Engineer: A methionine on a strand of the target, the VirK protein from Hymenobacter, lies among several side chains of our 68-residue minibinder.

The target sequence is: MKKNIYLLAAGLTLSGISAFTTPAVDQGAEGSRIELLKLYQPPCTALTAQSVIKAKLAYRIADTVQAEYGFAVSIKFQSTRQGMTFSDGRVGEVTVKAKRDTLILSYPMAAIRHNALLKRPITCYFYLHRNTAPGRSTVIAKTGPVVFQECQ

The starting binder is: GLEEFDDGDYKYYYKDVNVYKEEKDISDNIDIYFKVPKDKELSEEELEELEERADELAEEVSEEILSQ

Predicted complex (target, then binder):
């Protein structure tokens, strides 16, 4: 084994150590995301027209994502129709300014005008949007389902 | 056409629809989406069919929302 072979092995080991520092790159390479930190309702909630859903959310917008018209976070409800979610477009959306932050989103259930479309148990999702034009957006991240199971 | 979103497990083809009527104070946002395995590639014809179905659902739900 010549000295050059050991230098290459030591270099590969150091490169392996340098590659280990890429955990920050893993986090930085991860796309945009949004997660539910806290739901302010009890675990077993009978939502009524007078109820207000309140949620604490954390989001991150990937550095490479740009939007001339900004970004937003929204809540949408699973409908009784497969492949459809809906919400009030003004009440169910919050403009966000920073590329990462936490926020509180509040949604009064009275804003849902079409109870026949609302799937039960009530299920919602929180979305991170890139706005592409006035009144138009594209989804860049979403949460999993948030289910409001009624107590029996 | 349809917008695309990939959540890592599935690809979604979706249409965002606003149902607006000032006289009734209606400003609803509706997302119609089709969930596809991430490895599946749809043809142009399949994408056009999905968009046609999304348009039909959007019209149907818009009428339901507006017809109080």
């Amino acid at each position: 084994m010549k000295k050059n072979i050991y230098l290459l092995a030591a270099g590969l080991t150091l490169s392996g150590i340098s590659a280990f520092t890429t955990p920050a790159v893993d986090q930085g390479a991860e796309g945009s995301r949004i997660e539910l930190l806290k739901l302010y309702q009890p675990p077993c909630t009978a939502l009524t027209a007078q109820s207000v859903i309140k949620a604490k959310l954390a989001y991150r917008i990937a550095d490479t994502v740009q939007a001339e018209y900004g970004f937003a976070v929204s809540i949408k409800f699973q409908s009784t129709r497969q492949g459809m979610t809906f919400s009030d477009g003004r009440v169910g959306e919050v403009t966000v300014k920073a590329k990462r932050d936490t926020l509180i989103l509040s949604y009064p259930m009275a804003a849902i005008r079409h109870n026949a479309l609302l799937k039960r148990p009530i299920t919602c999702y929180f979305y991170l949007h890139r706005n592409t034009a006035p009144g138009r957006s594209t989804v860049i991240a979403k949460t999993g389902p948030v289910v409001f199971q009624e107590c029996q | 056409g349809l917008e695309e979103f990939d959540d890592g497990d599935y690809k979604y083809y979706y249409k965002d629809v606003n149902v607006y009527k000032e006289e009734k104070d209606i400003s609803d946002n509706i997302d119609i989406y089709f969930k596809v395995p991430k490895d599946k590639e749809l043809s142009e014809e399949e994408l056009e069919e999905l968009e046609e179905r999304a348009d039909e659902l959007a019209e149907e739900v818009s009428e339901e929302i507006l017809s109080q």

How do they fit together?

Analyst: All structures and outcomes here are computed, with each edit's effect inferred from a predicted complex and not measured. That methionine is M84, and the binder's I30, I32, Y33 and V61 gather around it. The binder's third strand pairs, backbone to backbone, with target G83, T85, S87 and G89. Its first two strands cover target V139 to K142, and its helix reaches target R81, H114 and L117.

Engineer: What does F5L do in the binder's first strand?

Analyst: It ranks far lower than the start. F5 lies against target V139, I140, A141 and K142, and with leucine the binder cannot be placed reliably. Leucine is also hydrophobic, so the ring's size or flat shape probably matters.

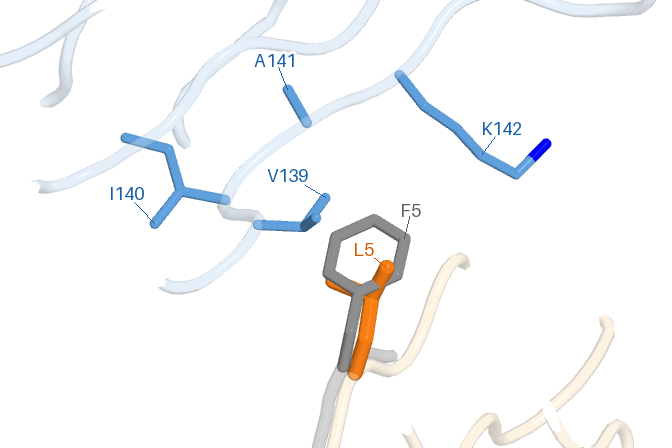
Binder edit F5L on the earlier pose, with the old side chain gray, the new one orange, and target V139, I140, A141 and K142 blue. Only one of the repeated predictions is pictured each time, with dashes for its possible hydrogen bonds; the text follows the consensus of the predictions, so the two can differ.

Engineer: What about D25N, D31G and V61L together?

Analyst: The predicted effect is negative. On the binder's third strand, D25 and D31 form salt bridges with target R113 and K76 respectively, while V61 in its helix touches target R81 and M84. The variant removes both charges and has no dependable pose, but the blame cannot be assigned to one edit.

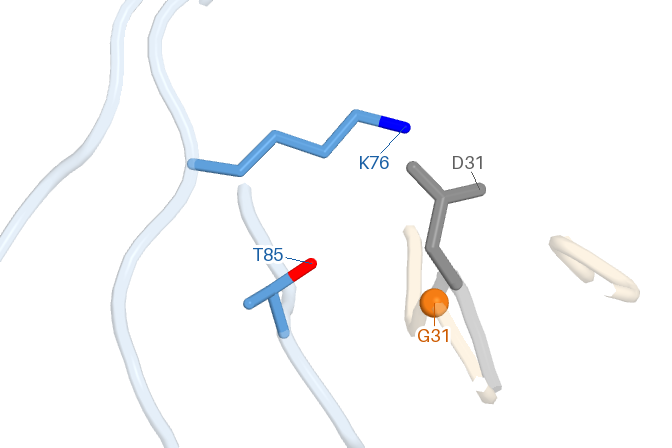
D31G on the earlier pose, beside target K76 and T85.

Engineer: And F5W with N29S and E64Y?

Analyst: That variant ranks lower. It enlarges the ring beside target V139, replaces the asparagine that hydrogen-bonds to target K76, and removes the acid paired with target R81. Its own contacts are uncertain, and tryptophan's effect cannot be separated from the others.

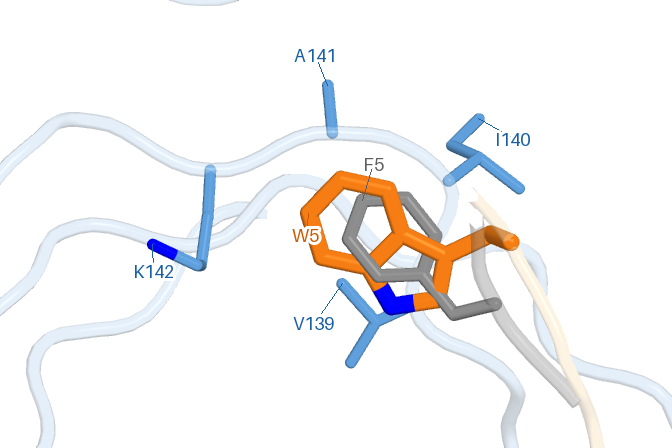
F5W beside target V139, I140, A141 and K142.

Engineer: How does F5K fare?

Analyst: It is expected to be a much weaker binder. A flexible, charged chain replaces the ring lying across target V139 to K142, and no convincing arrangement emerges. As with leucine, this suggests that the patch suits phenylalanine's broad, nonpolar face.

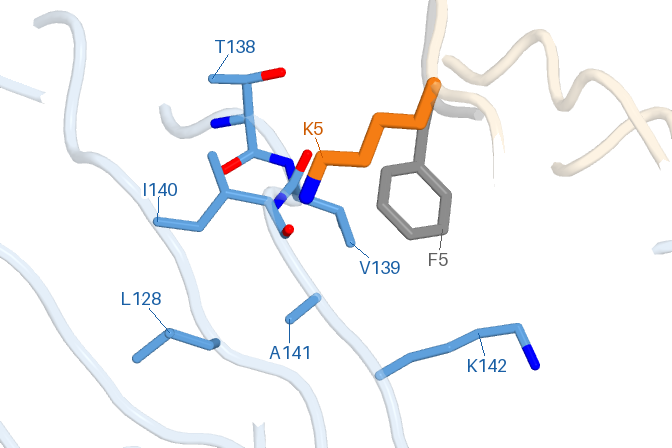
F5K on the earlier pose, with target L128 and T138 through K142.

Engineer: What happens with S27L, V61L and I65T?

Analyst: Together they are predicted to destabilize the complex. Binder S27 pairs with the backbone of target G89 and touches R90. From the helix, V61 meets target R81 and M84, and I65 meets target H114 and L117. Reshaping these contacts may spoil the fit, though there is no reliable pose to show how.

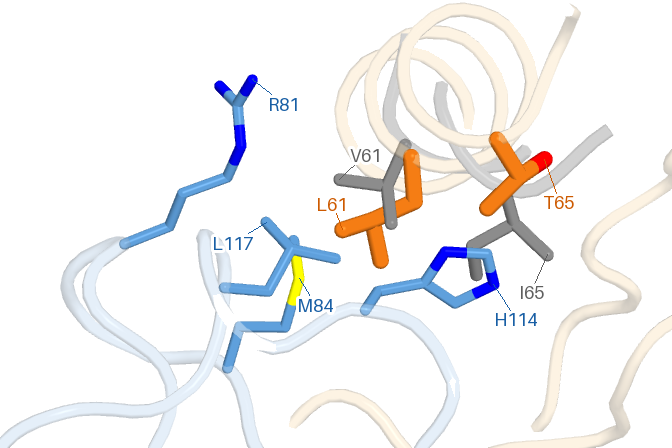
V61L and I65T on the earlier pose, near target R81, M84, H114 and L117.

Engineer: And L57I, also in the helix?

Analyst: It ranks lower, so the start remains the running best. L57 only grazes target M84, and the variant's placement is uncertain. That faint contact does not explain the result.

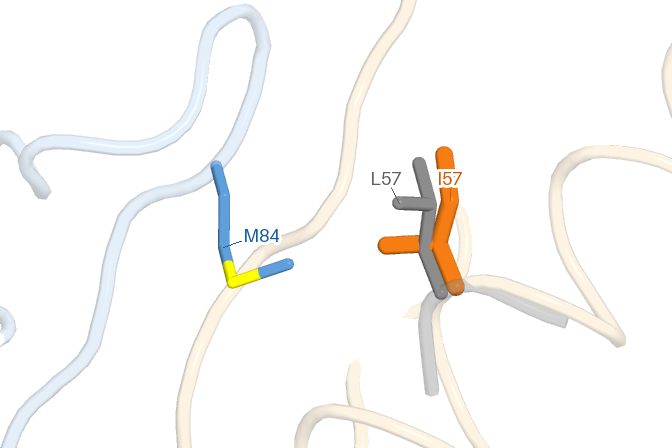
L57I on the earlier pose, near target M84.

Engineer: What does E4V do in the first strand?

Analyst: It ranks higher and becomes the running best. E4 just brushes target T138, while V4 has no consistent target contact, and the binder shifts. Valine generally suits strands, which might help, but direct contacts offer no explanation.

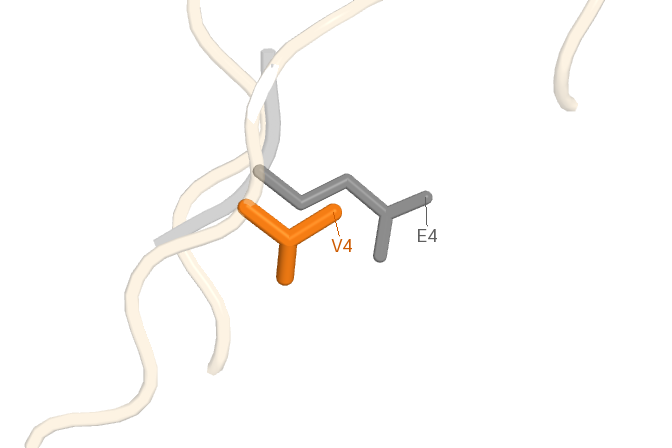
E4V, with no target residue near enough to be drawn.

Engineer: With V4 carried forward, what about N29P?

Analyst: It is predicted to be severely damaging. Binder N29 hydrogen-bonds to target K76 and pairs with the backbone of target S87. Proline lacks a backbone amide hydrogen and fits poorly within a strand, so it probably disrupts that pairing. The variant has no trustworthy pose.

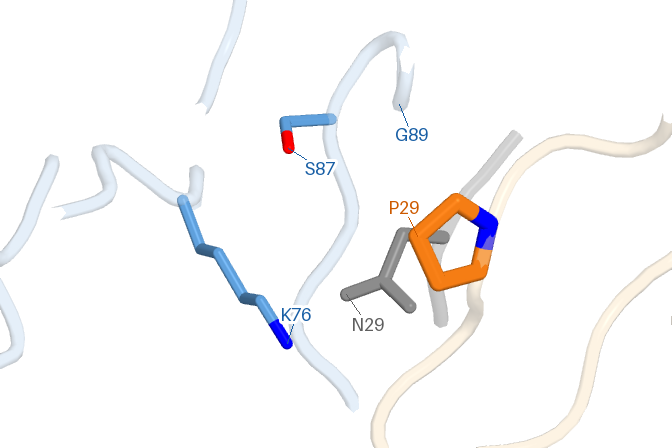
N29P on the earlier pose, beside target K76, S87 and G89.

Engineer: How about D7L, in the first strand?

Analyst: The predicted effect is strongly negative. D7 makes only glancing contact with target Q27 and K142, and leucine leaves the binder's position unresolved. An acid may suit the neighborhood of that lysine, but the contacts do not account for so large a drop.

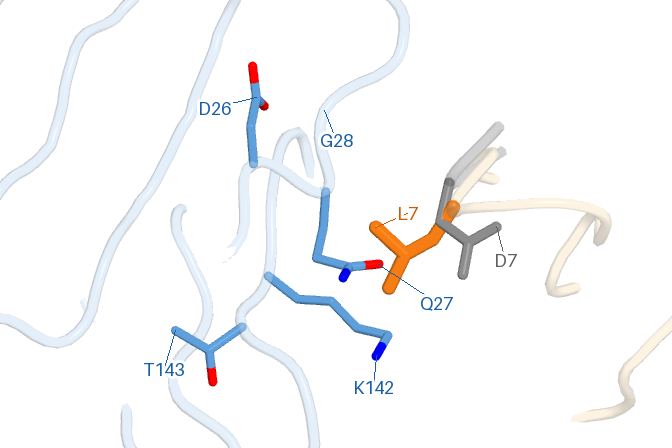
D7L on the earlier pose, near target D26, Q27, G28, K142 and T143.

Engineer: And Q68T, at the binder's tail?

Analyst: It ranks lower. In the running best, Q68 hydrogen-bonds to target H114. With threonine the pose shifts and this position has no lasting target contact, perhaps because the side chain is too short.

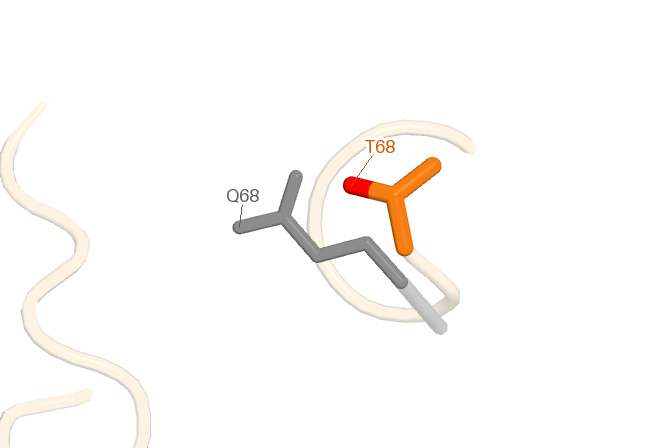
Q68T, with the old binder laid onto the new pose and no target residue close enough to be drawn.

Engineer: What does D31E do on the pairing strand?

Analyst: It is expected to be a weaker binder. D31 rests against target K76 and forms a salt bridge with it. E31 keeps the backbone bond to target T85 but leaves K76 for target Y127. The charge is unchanged, so the extra length probably misplaces the side chain.

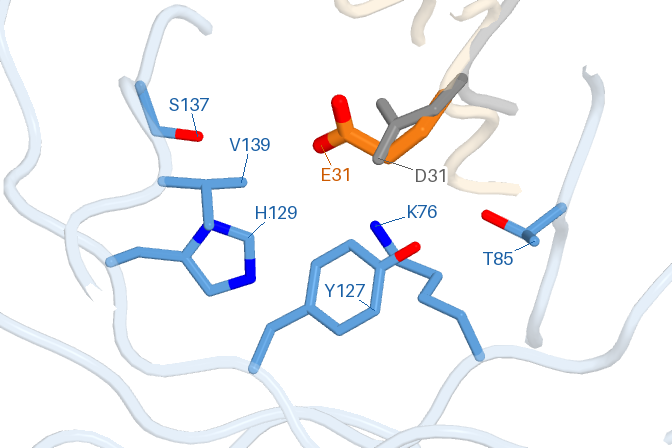
D31E among target K76, T85, Y127, H129, S137 and V139.

Engineer: And D28L, on the same strand?

Analyst: It is predicted to stabilize the complex greatly, and becomes the running best. D28 hydrogen-bonds to target H114 but sits near target D88, another negative charge. L28 instead nestles against target F86, D88 and L117, so the gain plausibly combines relief of repulsion with hydrophobic packing.

The pose also adjusts. Binder Y20 gains packing and S27 a hydrogen bond with target R90, while binder D25 loses a salt bridge to that arginine and Q68 loses its bond to target H114.

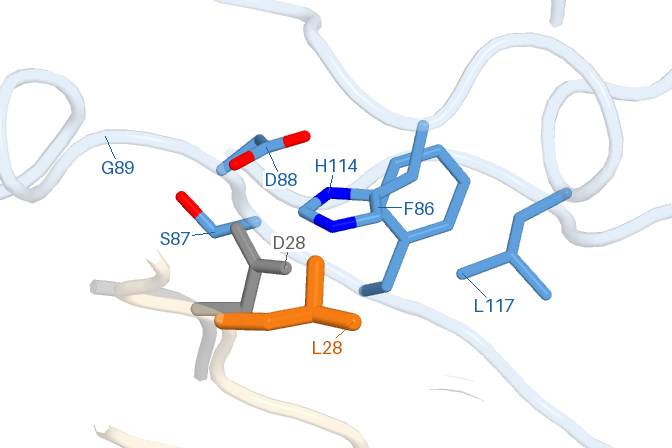
D28L beside target F86 through G89, H114 and L117.

Engineer: From that design, what does L28V do?

Analyst: It is predicted to be tolerated, ranking about the same, so L28 stays. In a shifted pose, valine keeps the contact with target F86 and trades D88 and L117 for H114. Either aliphatic side chain appears to suit this patch.

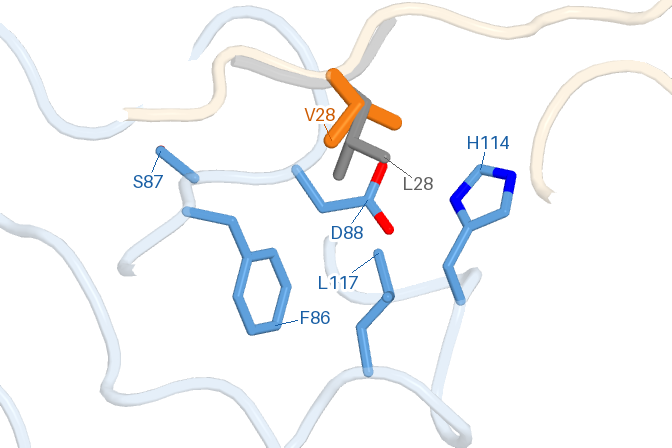
L28V near target F86, D88, H114 and L117, with the old binder laid onto the new pose.

Engineer: What about I32N, farther along the strand?

Analyst: It ranks far lower. I32 presses against target M84, whereas the variant adopts a different pose in which N32 merely skims target G16. A polar amide is probably a poor partner for methionine's greasy side chain.

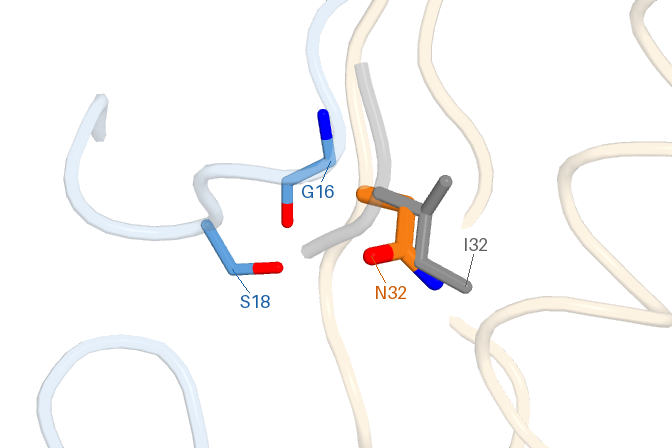
I32N near target G16 and S18, with the old binder laid onto the new pose.

Engineer: How does N29F fare?

Analyst: The predicted effect is about neutral, and N29 stays. Phenylalanine gives up the hydrogen bond to target K76, keeps the backbone pairing with S87, and leans on G89 and R90. As the pose shifts, binder E3 gains a salt bridge with target R130, but binder F5 loses target V139 and binder S27 loses target R90. Set beside proline, this suggests that the backbone matters more here than the side chain.

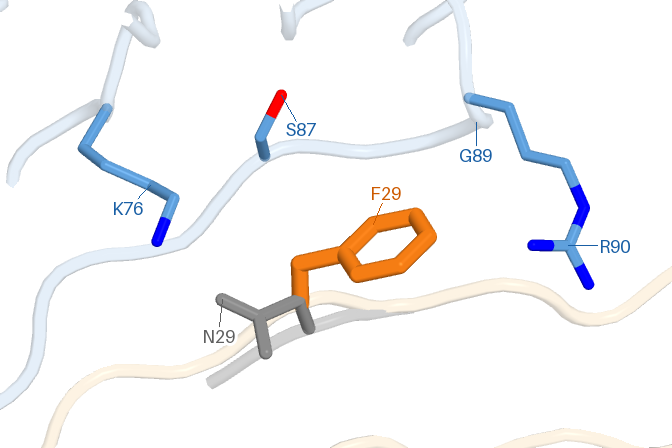
N29F beside target K76, S87, G89 and R90.

Engineer: And D31S?

Analyst: It is predicted to destabilize the complex severely. Serine keeps the backbone bond to target T85, but offers target K76 only a hydrogen bond in place of packing and a salt bridge. The binder shifts, so target L117 meets binder V61 instead of L28, and binder Y33 comes off target M84. Those changes may add to the cost.

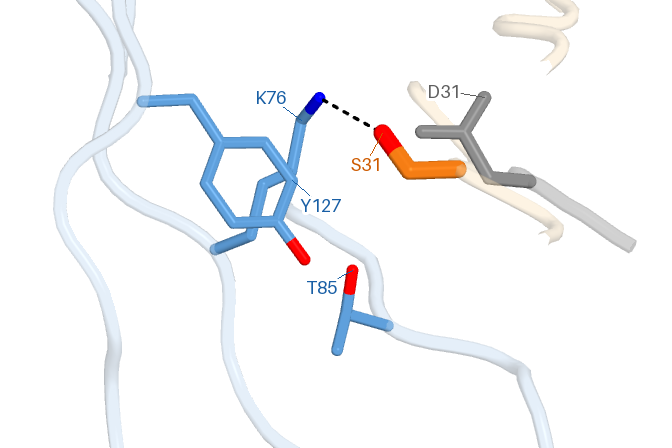
D31S with target K76, T85 and Y127.

Engineer: What does E60D do in the helix?

Analyst: It ranks about level and is not carried forward. E60 forms a salt bridge with target R81, which the shorter aspartate hardly reaches, while binder L28 gains contact with target H114. That bridge seems dispensable in this setting.

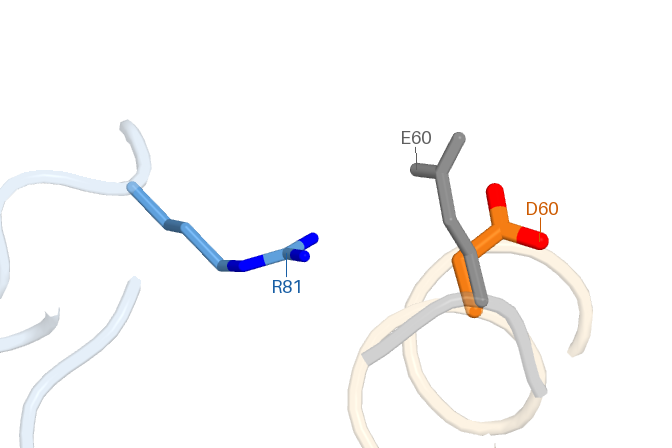
E60D beside target R81.

Engineer: And F34L, on the third strand?

Analyst: It is expected to be a far weaker binder. F34 has no persistent target contact, and L34 only grazes target L7 and L8. The shifted pose adds contacts, including binder E3 with target R130, but pulls binder F5 off target V139. The F34 ring may support the binder's own fold, though these contacts cannot establish that.

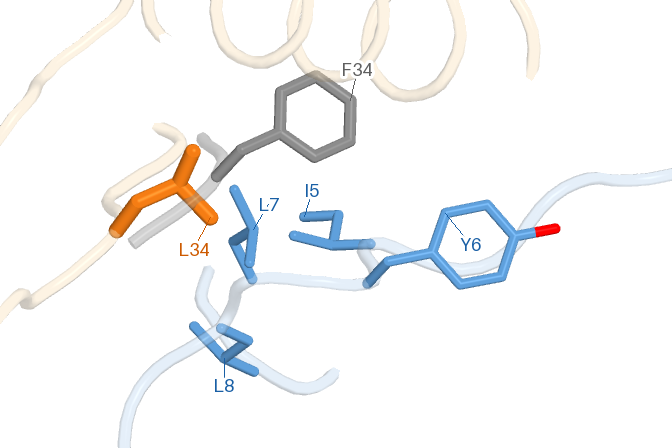
F34L near target I5, Y6, L7 and L8.

Engineer: What about K11R, D31Q and E46Y together?

Analyst: The combination is predicted to be advantageous and becomes the running best. Q31 loses the salt bridge but still lies against target K76 and pairs with T85. On the binder's second strand, R11 brushes target V25, where K11 has no regular contact. Helix position 46 has no steady target partner before or after.

In the shifted pose, binder V4 meets target P23 and A24, and binder D7 forms a salt bridge with target K142. Binder F5 loses target I140 and A141, and binder S27 stops packing against target R90. No single edit can take the credit.

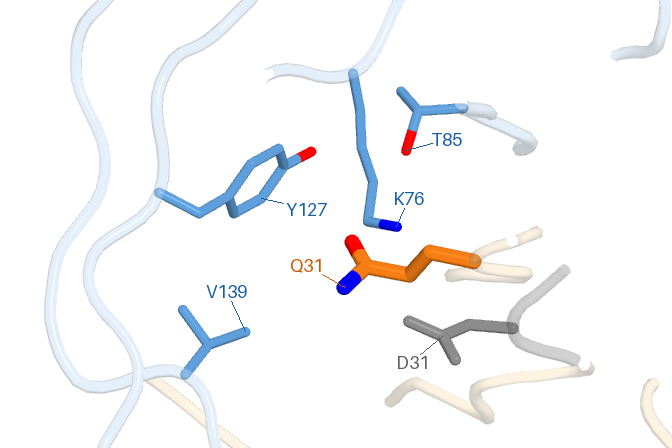
D31Q among target K76, T85, Y127 and V139.

Engineer: Which design is best overall?

Analyst: The one carrying E4V, K11R, D28L, D31Q and E46Y. It ranks far higher than the start, and its interface is predicted with confidence.

Its sequence is: GLEVFDDGDYRYYYKDVNVYKEEKDISLNIQIYFKVPKDKELSEEYLEELEERADELAEEVSEEILSQ

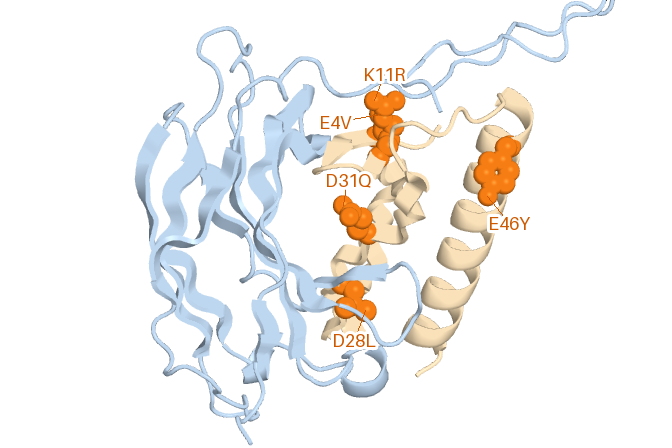
The whole final complex, with the target pale blue, the binder pale orange, and side chains that differ from the start as orange spheres.

Engineer: So what does this target want from a binder?

Analyst: The predictions favor a binder strand paired with target G83 to G89, carrying leucine or valine at 28 against target F86 and isoleucine at 32 against target M84. Binder position 29 accepts asparagine or phenylalanine, both of which keep the backbone pairing. At 31, packing against target K76 seems to be the common thread, supplied by aspartate or, alongside other edits, glutamine.

Elsewhere on the binder, they favor phenylalanine at 5 against target V139 and K142, aspartate at 7 near that lysine, and valine over glutamate at 4. Acids on the helix face target R81, although position 60 tolerates a shorter one.

They disfavor aspartate at binder position 28 beside target D88, proline at 29, serine or glutamate at 31, asparagine at 32, and leucine or lysine at 5. They also favor keeping binder F34 and L57, where even conservative edits rank lower despite little contact with the target.